# Heavy and light chains on a STAS domain: an antibody Fv, mutation by mutation

The target is a STAS domain-containing protein from Kitasatospora, and the binder is an antibody Fv, one heavy-chain and one light-chain variable domain. STAS domains take their name from sulfate transporters and anti-sigma factor antagonists.

Target sequence: MSTAHVTYGQRHGWTTVHLNGDLDTRAVSAVRERLLHLIWDGCRHLVVDLERLESCDPSGFAVLAAARRHMAARDGDLRLVLPPHRSAVRQGLTALGITKVFQVYESTAAAVVSHPHPSPTSRIAYQRGAAESTTPGAIPTQRR

Starting design: VH: EVQLQQSGPELVKPGASVKMSCKASGYTFTGHNMHWVKQKPGQGLEWIGYITISDGDTKYNEKFKGKATLTSDKSSSTAYMELSSLTSEDSAVYYCARGFLMEYWGQGTLVTVSA VL: DIVMTQSPATLSVTPGDRVSLSCRASQSVFSSLHWYRQKSHESPRLLIKYANELASGIPSRFSGSGSGSDFTLSINSVEPEDVGVYYCQNTGGLRITFGSGTKLEIK

Co-folded model of the target and the binder:
Amino acid sequence: MSTAHVTYGQRHGWTTVHLNGDLDTRAVSAVRERLLHLIWDGCRHLVVDLERLESCDPSGFAVLAAARRHMAARDGDLRLVLPPHRSAVRQGLTALGITKVFQVYESTAAAVVSHPHPSPTSRIAYQRGAAESTTPGAIPTQRR
Amino acid sequence: EVQLQQSGPELVKPGASVKMSCKASGYTFTGHNMHWVKQKPGQGLEWIGYITISDGDTKYNEKFKGKATLTSDKSSSTAYMELSSLTSEDSAVYYCARGFLMEYWGQGTLVTVSA
Amino acid sequence: DIVMTQSPATLSVTPGDRVSLSCRASQSVFSSLHWYRQKSHESPRLLIKYANELASGIPSRFSGSGSGSDFTLSINSVEPEDVGVYYCQNTGGLRITFGSGTKLEIK
């Protein structure tokens, strides 16, 4: 049993959050608090890395989706790194619709250098005519 | 190196207002909230509120609504707090601190309200 | 409104003692509880974040435990430089509340 926990990093001006272990009803309150603290602390460029996530149920998915909504409300950019190919957790997240909701990447390295892409399901009402290509700023450049 | 340099001590009369500053360096100013904390002499810490530098949004402890006003100036990397309608209860040291975890604090600004 | 109650108010110890400081929240804050030490005439310094995580540069004699509403800061062998006032801080629910403080003194 490996209750999900959070570790932090910074890379190329992005705050990186690594979720390790099982993201289920036992862990969701703690993970929600940590993600909300980052967002309300002014983080506007956030990578949530699921590479070492071992499981995630619908309550865990809901925490991630809520974090995305909070970032979007503040014109922030939340990017998600998927678990490894062929992992059961990746298959489960895909079935829950993670690739339809989030901008997803295969690695943190890819996530911090890529241009933002509009999500069809989260920004339809606010989409501008042409997407603007931007490199994220260095908002969270220091570890606390 | 992250530094928060606060303005110097203030001696003010009851009923007046005072505006103090907190100049930030060593990090991206717009990337973090700035919090303010009050400490009366010999007493504990009281959270006043914060400002989100990137968009100017503020949140206040209910006790300080109408008393404290938080602003910032991105071009000078400076956060401000103004205290209005001063009374002897406002005599305290006021700290700025970066972020919810307050890992970095200013040195404090002493405000003395003298009747 | 979450009230943070710290006890004892004052603790007088001999160097080398193991001490424990208590912080109780009026409702669950999960693990959103942090500890600070303030030395005389200084700004507070973060010691423990999220109940049990040691902050950067803090000696390993400090540790934290607890979750929900009952939290403890422990110093396994008090040093003279540990004199000061210790505050717990709640950040749960996007509200920030400090405890009343525990003053640590050397006998």

No binding was measured here: the structures and the outcomes alike are computed by a structure prediction model. Antibody residues are numbered sequentially along each chain, not by an antibody numbering scheme. Binder residues always carry a heavy-chain or light-chain label; a residue named without one belongs to the target.

## The site and the starting contacts

The antibody sits mainly on a helical stretch of the target that includes Ser29, Ala30, Arg32, Glu33, Arg34, Leu36, His37, Trp40 and Asp41. Gly42 and Arg44 lie in the loop that follows, with Arg74 on another helix and Tyr8 on a strand nearby. The surface is mixed: a large aromatic ring at Trp40, several arginines, and acidic residues at Glu33 and Asp41.

In the starting design, the heavy chain covers the Trp40 end. Heavy-chain Asn33, in CDR-H1, uses its side chain to hydrogen-bond the backbone of Trp40, and it also pairs backbone to backbone with Asp41. Heavy-chain Phe100, in CDR-H3, rests against His37 and Trp40.

The light chain covers the rest. In CDR-L1, light-chain Phe30 touches Ser29 and light-chain Ser32 hydrogen-bonds Glu33. In CDR-L2, light-chain Tyr50 lies against Arg34 and His37 and hydrogen-bonds His37, while light-chain Glu53 forms a salt bridge with Arg34. In CDR-L3, light-chain Thr91 hydrogen-bonds His37 through both backbone and side chain, and light-chain Leu94 rests on Trp40.

Each design below changes one or two residues of the working design, meaning the best one so far, and is compared with it. A mutation is carried forward only if the predicted binding improves.

## Heavy-chain Leu101Ile / light-chain Leu94Lys

Heavy-chain Leu101Ile in CDR-H3 and light-chain Leu94Lys in CDR-L3 together lower the predicted affinity, so the working design stays as it was. Heavy-chain Leu101 had no steady contact with the target, whereas light-chain Leu94 was resting on Trp40. The model cannot place the new complex with confidence, so there are no new contacts to read. Swapping a greasy side chain for a charged one beside Trp40 probably costs something, but the pair was not separated.

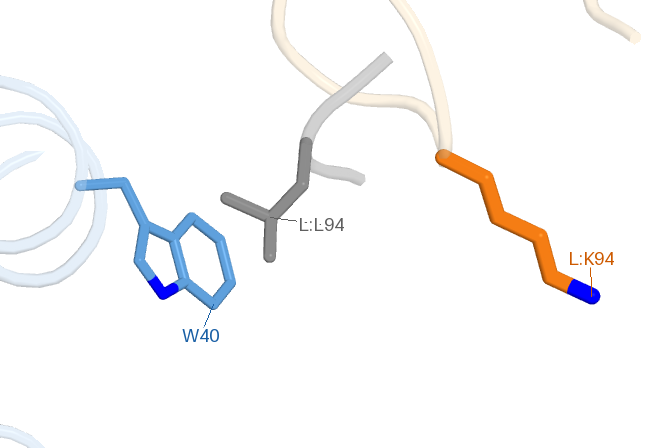
Close-up of light-chain Leu94Lys, laid onto the earlier design's pose, with the target's Trp40; the old side chain is gray, the new one orange and the target blue. Each close-up shows one of several predicted models, with close polar atoms joined by dashes; some don't hold up in repeat predictions, and the text doesn't count them.

## Heavy-chain Ser54Arg

With heavy-chain Ser54Arg, in CDR-H2, predicted binding is stronger, and the mutation joins the working design. The serine only grazed Arg44. The arginine packs against it, even though this brings two positive charges close together. A likely reading is that the longer side chain gains enough contact to outweigh the repulsion.

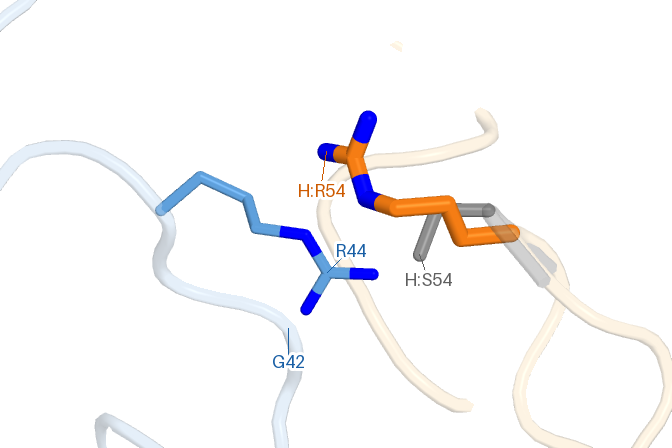
Close-up of heavy-chain Ser54Arg with the target's Gly42 and Arg44.

## Heavy-chain Asn33Ser

Heavy-chain Asn33Ser, in CDR-H1, raises the predicted affinity again and is carried forward. The asparagine's side-chain hydrogen bond to the backbone of Trp40 disappears. The serine keeps the backbone pairing with Asp41 and adds hydrogen bonds to that residue from both its backbone and its side chain.

Neighbors in CDR-H2 change too. Heavy-chain Thr52 now hydrogen-bonds the backbone of Trp40, heavy-chain Tyr50 packs on the Trp40 side chain, and heavy-chain Arg54 hydrogen-bonds the backbone of Gly42. Perhaps the smaller serine lets the loops settle closer to the target.

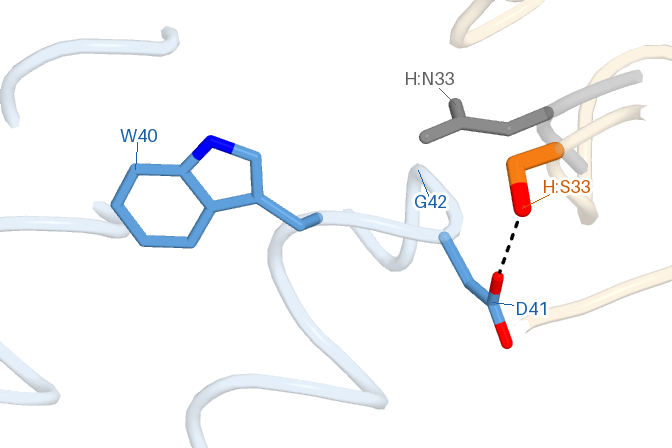
Close-up of heavy-chain Asn33Ser with the target's Trp40, Asp41 and Gly42.

## Heavy-chain Thr52Ser

Heavy-chain Thr52Ser, in CDR-H2, weakens the predicted binding, and the threonine stays. Its side chain had been hydrogen-bonding the backbone of Trp40; the serine makes only slight contact there. Heavy-chain Tyr50 also loses its packing on Trp40, and heavy-chain Ser33 loses one of its backbone hydrogen bonds to Asp41. Both residues carry a hydroxyl, so the missing methyl group is the probable difference, perhaps because it helped hold the side chain in place.

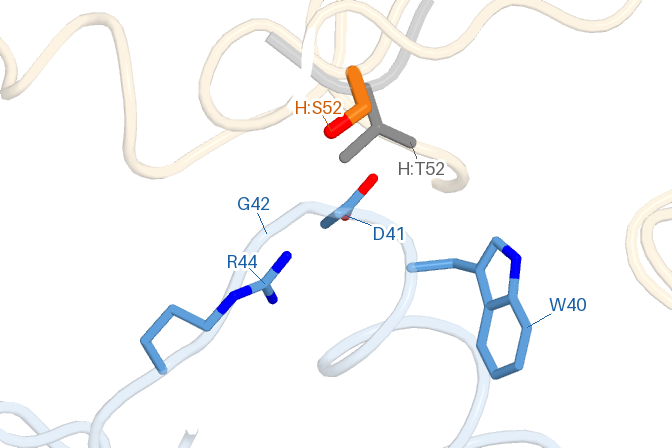
Close-up of heavy-chain Thr52Ser with the target's Trp40, Asp41, Gly42 and Arg44.

## Heavy-chain Arg54Lys / light-chain Tyr50Asn

Heavy-chain Arg54Lys in CDR-H2 and light-chain Tyr50Asn in CDR-L2 bring a sharp fall in predicted affinity; neither is kept. Heavy-chain Arg54 had been bonding to the backbone of Gly42 and packing on Arg44, and light-chain Tyr50 had been holding Arg34 and His37. The model finds no reliable arrangement for the double mutant. Asparagine is smaller and lacks the aromatic ring, which may explain part of the loss, but the share due to lysine is unknown.

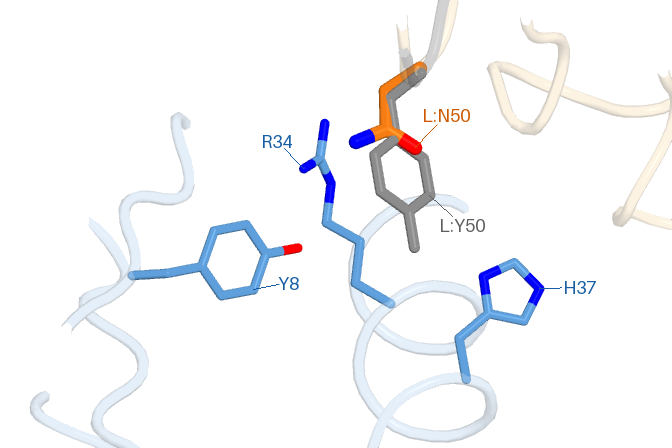
Close-up of light-chain Tyr50Asn, laid onto the earlier design's pose, with the target's Tyr8, Arg34 and His37.

## Heavy-chain Ser33Tyr / light-chain Leu94Val

Heavy-chain Ser33Tyr in CDR-H1 and light-chain Leu94Val in CDR-L3 make predicted binding far weaker, and the working design is unchanged. Heavy-chain Ser33 had been tightly engaged with Asp41, and light-chain Leu94 had been packing on Leu36 and Trp40. Once more, the predicted complex is too uncertain to interpret. A bulky tyrosine may not fit where a small serine sat so close to the target, though the shorter valine could also contribute.

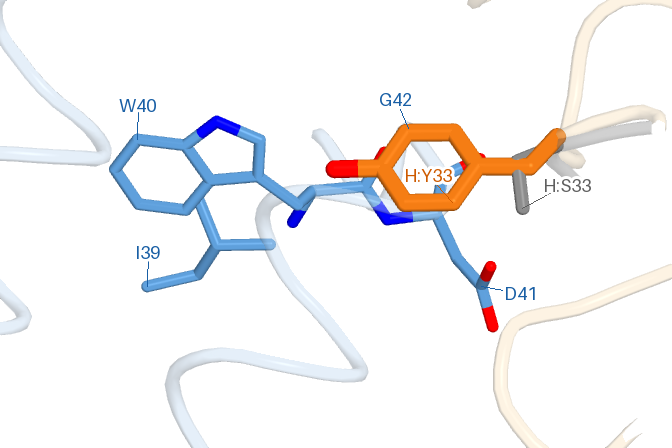
Close-up of heavy-chain Ser33Tyr, laid onto the earlier design's pose, with the target's Ile39, Trp40, Asp41 and Gly42.

## Heavy-chain Thr30Leu

Heavy-chain Thr30Leu, in CDR-H1, leaves the predicted affinity essentially unchanged, so it is not adopted. Threonine and leucine alike make only marginal contact with Asp41 and Gly42. Heavy-chain Tyr50 does lose its packing on Trp40, yet the overall prediction hardly moves. This position seems to lie at the edge of the interface, where side-chain identity matters little.

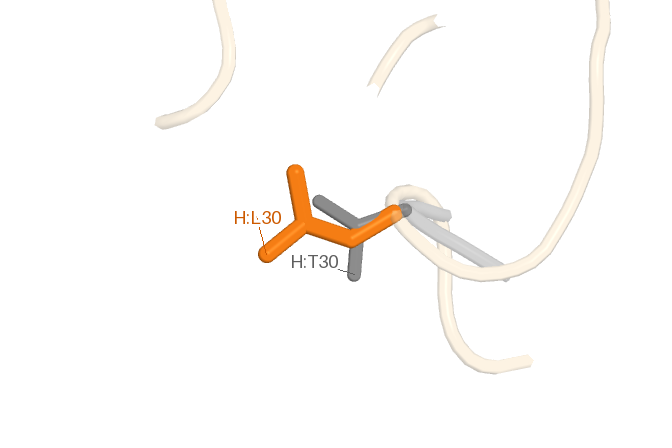
Close-up of heavy-chain Thr30Leu, with no target residue close enough to be drawn.

## Heavy-chain Gly99Glu / light-chain Ser32Ala

The double mutation heavy-chain Gly99Glu, in CDR-H3, and light-chain Ser32Ala, in CDR-L1, cuts the predicted affinity heavily and is dropped. Heavy-chain Gly99 had made light contact with Asp41, and light-chain Ser32 had hydrogen-bonded Glu33. No trustworthy pose emerges for the new design. Two plausible costs coincide: a negative charge added near Asp41 and a hydroxyl removed near Glu33. The result cannot apportion them.

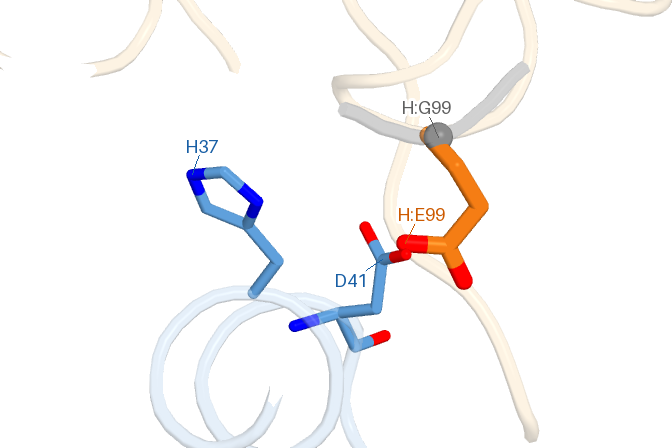
Close-up of heavy-chain Gly99Glu, laid onto the earlier design's pose, with the target's His37 and Asp41.

## Light-chain Tyr50Arg / light-chain Thr91Ser

Light-chain Tyr50Arg in CDR-L2 and light-chain Thr91Ser in CDR-L3 also produce a large drop in predicted affinity, and both original residues remain. Both had been hydrogen-bonded to His37, and light-chain Tyr50 had also packed on Arg34. The model is again unsure how the altered antibody would sit. An arginine at light-chain position 50 would put positive charge near Arg34, a likely penalty, but the serine's effect is not isolated.

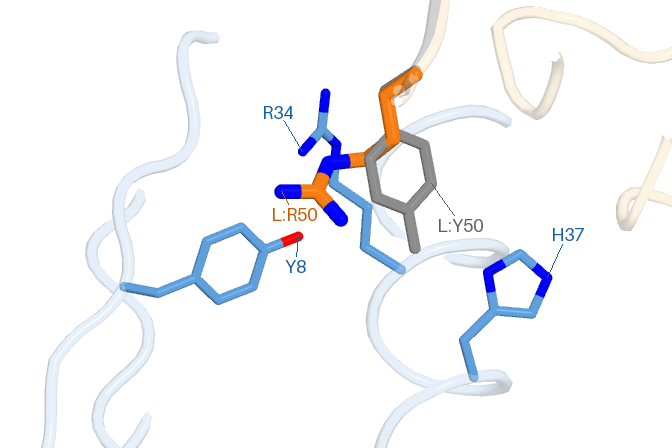
Close-up of light-chain Tyr50Arg, laid onto the earlier design's pose, with the target's Tyr8, Arg34 and His37.

## Light-chain Thr91Asn / light-chain Gly92Tyr

Light-chain Thr91Asn and light-chain Gly92Tyr, neighbors in CDR-L3, strengthen the predicted binding as a pair and enter the working design together. Light-chain Asn91 keeps both hydrogen bonds to His37 and now packs on it as well. Light-chain Tyr92 packs on Glu33, which the glycine had scarcely reached. Heavy-chain Arg54 gains packing on Gly42. More side chain against the helix is a reasonable explanation, with the credit shared for now.

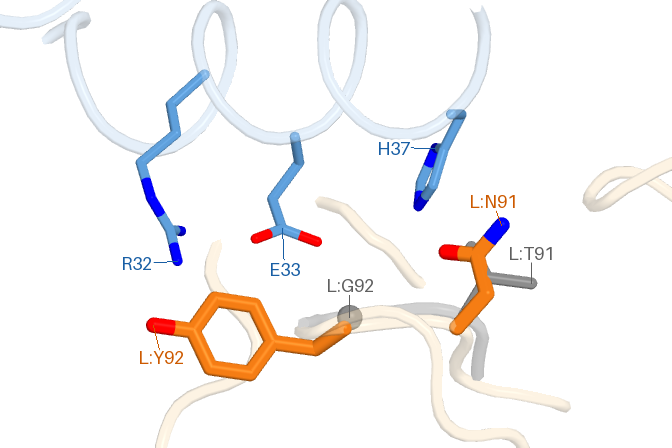
Close-up of light-chain Thr91Asn and Gly92Tyr with the target's Arg32, Glu33 and His37.

## Light-chain Tyr92Thr

Light-chain Tyr92Thr, a single change in CDR-L3, lowers the predicted affinity, so the tyrosine stays. The threonine still packs on Glu33, and no other contact is reported lost. The listed contacts therefore do not explain the decline, although a smaller side chain without an aromatic ring may simply cover less of the target.

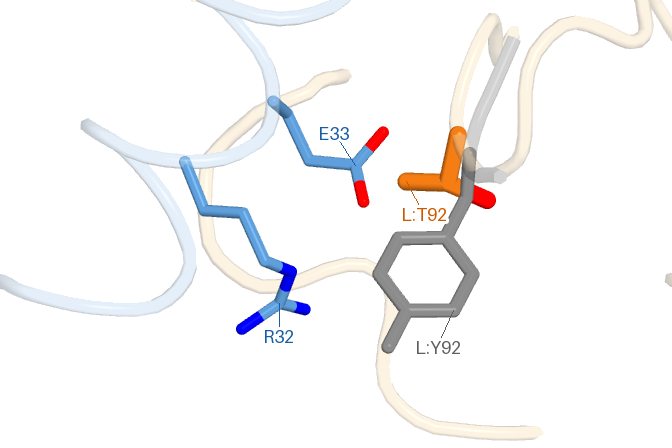
Close-up of light-chain Tyr92Thr with the target's Arg32 and Glu33.

## Heavy-chain His32Asn / heavy-chain Met102Phe

Heavy-chain His32Asn in CDR-H1 and heavy-chain Met102Phe in CDR-H3 give weaker predicted binding and are not carried forward. At position 32 the backbone pairing with Asp41 survives, and position 102 has no steady target contact before or after. The losses are elsewhere: heavy-chain Tyr50 no longer packs on Trp40, nor light-chain Leu94 on Leu36. Which mutation causes this is not clear from the contacts.

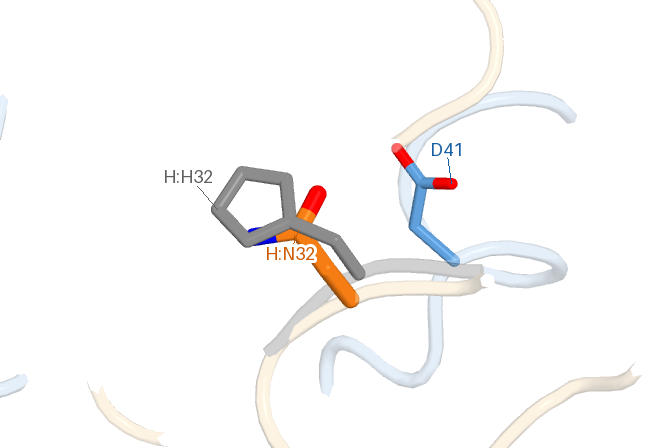
Close-up of heavy-chain His32Asn with the target's Asp41.

## Light-chain Phe30Ser / light-chain Gly93Phe

Predicted affinity falls with light-chain Phe30Ser, in CDR-L1, and light-chain Gly93Phe, in CDR-L3, and the working design stands. Locally the pair looks respectable. Light-chain Ser30 replaces packing on Ser29 with a hydrogen bond to it, and light-chain Phe93 packs on Arg32 and Glu33 while keeping its backbone hydrogen bond to Glu33.

However, three other contacts go: heavy-chain Tyr50 on Trp40, heavy-chain Arg54 on Gly42, and light-chain Leu94 on Leu36. The bulky phenylalanine may disturb the fit, but that is only an inference from a paired change.

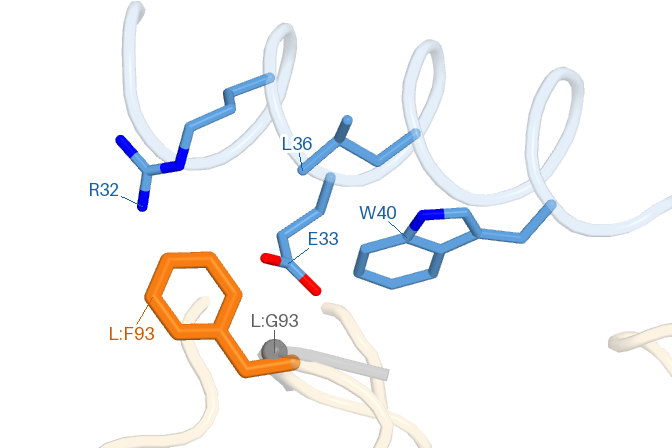
Close-up of light-chain Gly93Phe with the target's Arg32, Glu33, Leu36 and Trp40.

## Heavy-chain Arg54His / heavy-chain Phe100Thr

Heavy-chain Arg54His in CDR-H2 and heavy-chain Phe100Thr in CDR-H3 sharply reduce the predicted affinity, and both are rejected. Heavy-chain His54 still packs on Arg44 but loses the arginine's hydrogen bond to the backbone of Gly42 and its packing there. Heavy-chain Thr100 keeps its contacts with His37 and Asp41, including a backbone hydrogen bond to Asp41, but no longer packs on Trp40. Light-chain Asn91 also stops packing on His37. Both replacements are smaller, which fits the lost reach, but their effects are not separated.

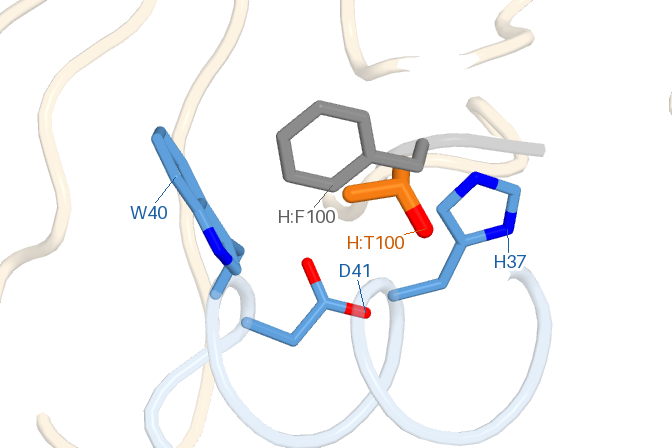
Close-up of heavy-chain Phe100Thr with the target's His37, Trp40 and Asp41.

## Light-chain Asn91Tyr

Light-chain Asn91Tyr, alone in CDR-L3, makes the predicted binding much weaker, so the asparagine is retained. The tyrosine still packs on His37, but both hydrogen bonds to that residue, from backbone and side chain, are gone. Its greater bulk probably prevents the close approach that those bonds need.

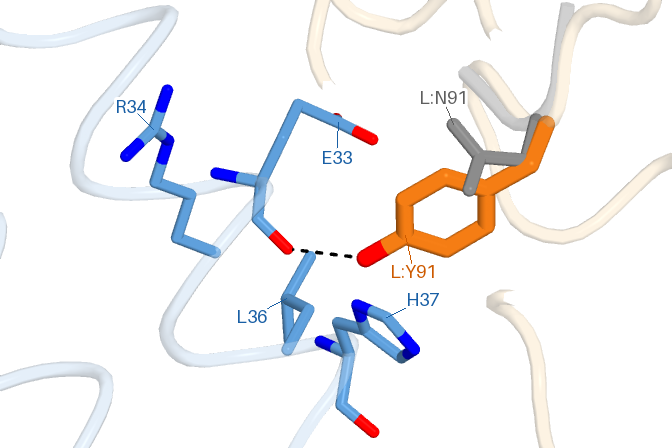
Close-up of light-chain Asn91Tyr with the target's Glu33, Arg34, Leu36 and His37.

## Heavy-chain His32Asn / light-chain Phe30Ser

Heavy-chain His32Asn, in CDR-H1, and light-chain Phe30Ser, in CDR-L1, were each seen earlier with a different partner. Combined, they raise the predicted affinity and become part of the working design. Heavy-chain Asn32 preserves the backbone pairing with Asp41. Light-chain Ser30 still packs on Ser29, and its side chain now hydrogen-bonds the backbone of Ala30.

Light-chain Tyr92 gains a hydrogen bond to Arg32, while heavy-chain Arg54 gives up its packing on Gly42. A small polar residue plausibly suits the Ser29 and Ala30 surface, though neither mutation has been tested alone.

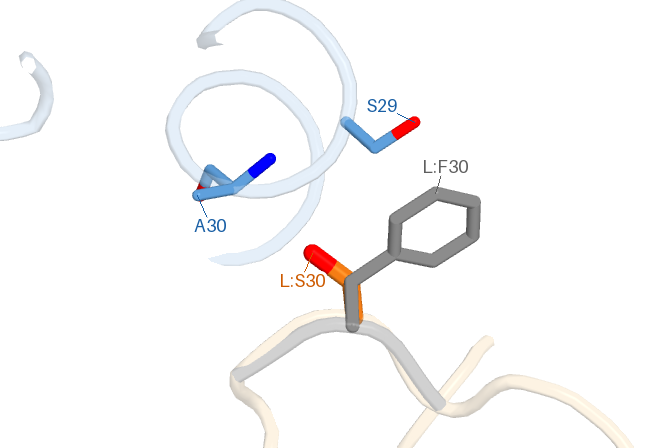
Close-up of light-chain Phe30Ser with the target's Ser29 and Ala30.

## Heavy-chain Asp55Asn / light-chain Asn91Tyr

Heavy-chain Asp55Asn, in CDR-H2, joined with light-chain Asn91Tyr, in CDR-L3, sends the predicted affinity down steeply, and neither is kept. Heavy-chain Asp55 had formed a salt bridge with Arg44; the uncharged asparagine cannot, and it just brushes Arg74. Light-chain Tyr91 again packs on His37 without the hydrogen bonds.

Heavy-chain Arg54 gains a bond to the backbone of Arg74, but light-chain Ser30 and Tyr92 lose theirs to Ala30 and Arg32. Since light-chain Asn91Tyr was already very costly alone, the added price of heavy-chain Asp55Asn stays uncertain.

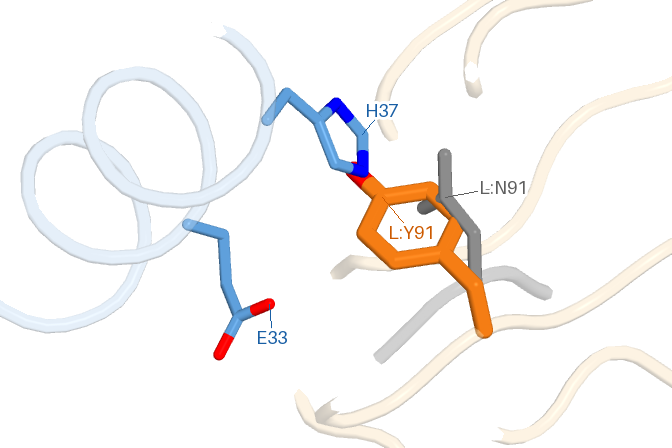
Close-up of light-chain Asn91Tyr with the target's Glu33 and His37.

## The final design

The best design overall is the one carrying heavy-chain His32Asn, Asn33Ser and Ser54Arg with light-chain Phe30Ser, Thr91Asn and Gly92Tyr. Its predicted binding is far stronger than that of the starting design, and the model places its interface with confidence.

Final design: VH: EVQLQQSGPELVKPGASVKMSCKASGYTFTGNSMHWVKQKPGQGLEWIGYITIRDGDTKYNEKFKGKATLTSDKSSSTAYMELSSLTSEDSAVYYCARGFLMEYWGQGTLVTVSA VL: DIVMTQSPATLSVTPGDRVSLSCRASQSVSSSLHWYRQKSHESPRLLIKYANELASGIPSRFSGSGSGSDFTLSINSVEPEDVGVYYCQNNYGLRITFGSGTKLEIK

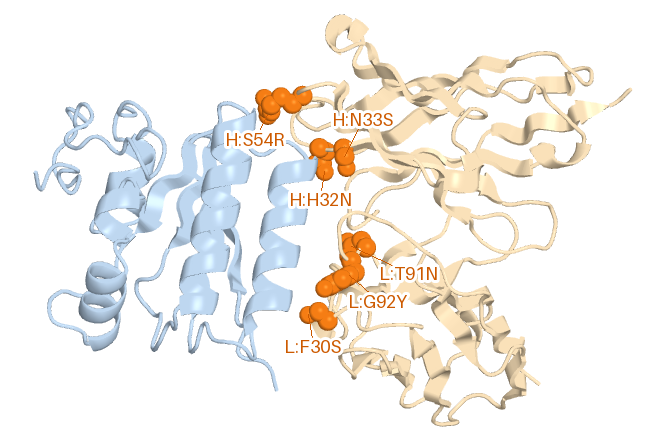
The whole final complex, with the target in pale blue, the binder in pale orange, and the side chains that differ from the start as orange spheres.

## What this target wants from a binder

Around Trp40 and Asp41, the predictions favor a compact, polar CDR-H1 and a precise CDR-H2. Serine beats asparagine at heavy-chain position 33, and tyrosine there fared badly in a paired test. Threonine beats serine at heavy-chain position 52, where its side chain bonds to the backbone of Trp40. Heavy-chain Phe100 and light-chain Leu94 supply packing on Trp40, and every design that replaced either one lost predicted affinity, always alongside a second mutation.

Near Gly42 and Arg44, a long arginine at heavy-chain position 54 is favored over serine despite the like charge. Lysine and histidine appeared only in losing pairs. Heavy-chain Asp55 offers Arg44 an opposite charge and looks worth keeping, though its value was never isolated.

Along the helix from Ser29 to His37, the light chain does most of the work. Position 91 needs a modest side chain that can hydrogen-bond His37: asparagine serves well, and tyrosine is strongly disfavored. Position 92 favors tyrosine over threonine. Light-chain Tyr50 contacts both Arg34 and His37, and both pairs that replaced it did much worse. Light-chain Glu53, never varied, forms a salt bridge with Arg34. Serine at light-chain position 30 is acceptable in the right company.

The predictions advise against bulk at heavy-chain position 33 and light-chain position 91. They also give reason for caution about adding negative charge near Asp41 or positive charge near Arg34, and about trading away the hydrophobic contacts on Trp40. Heavy-chain position 30, at the rim, appears to offer little either way.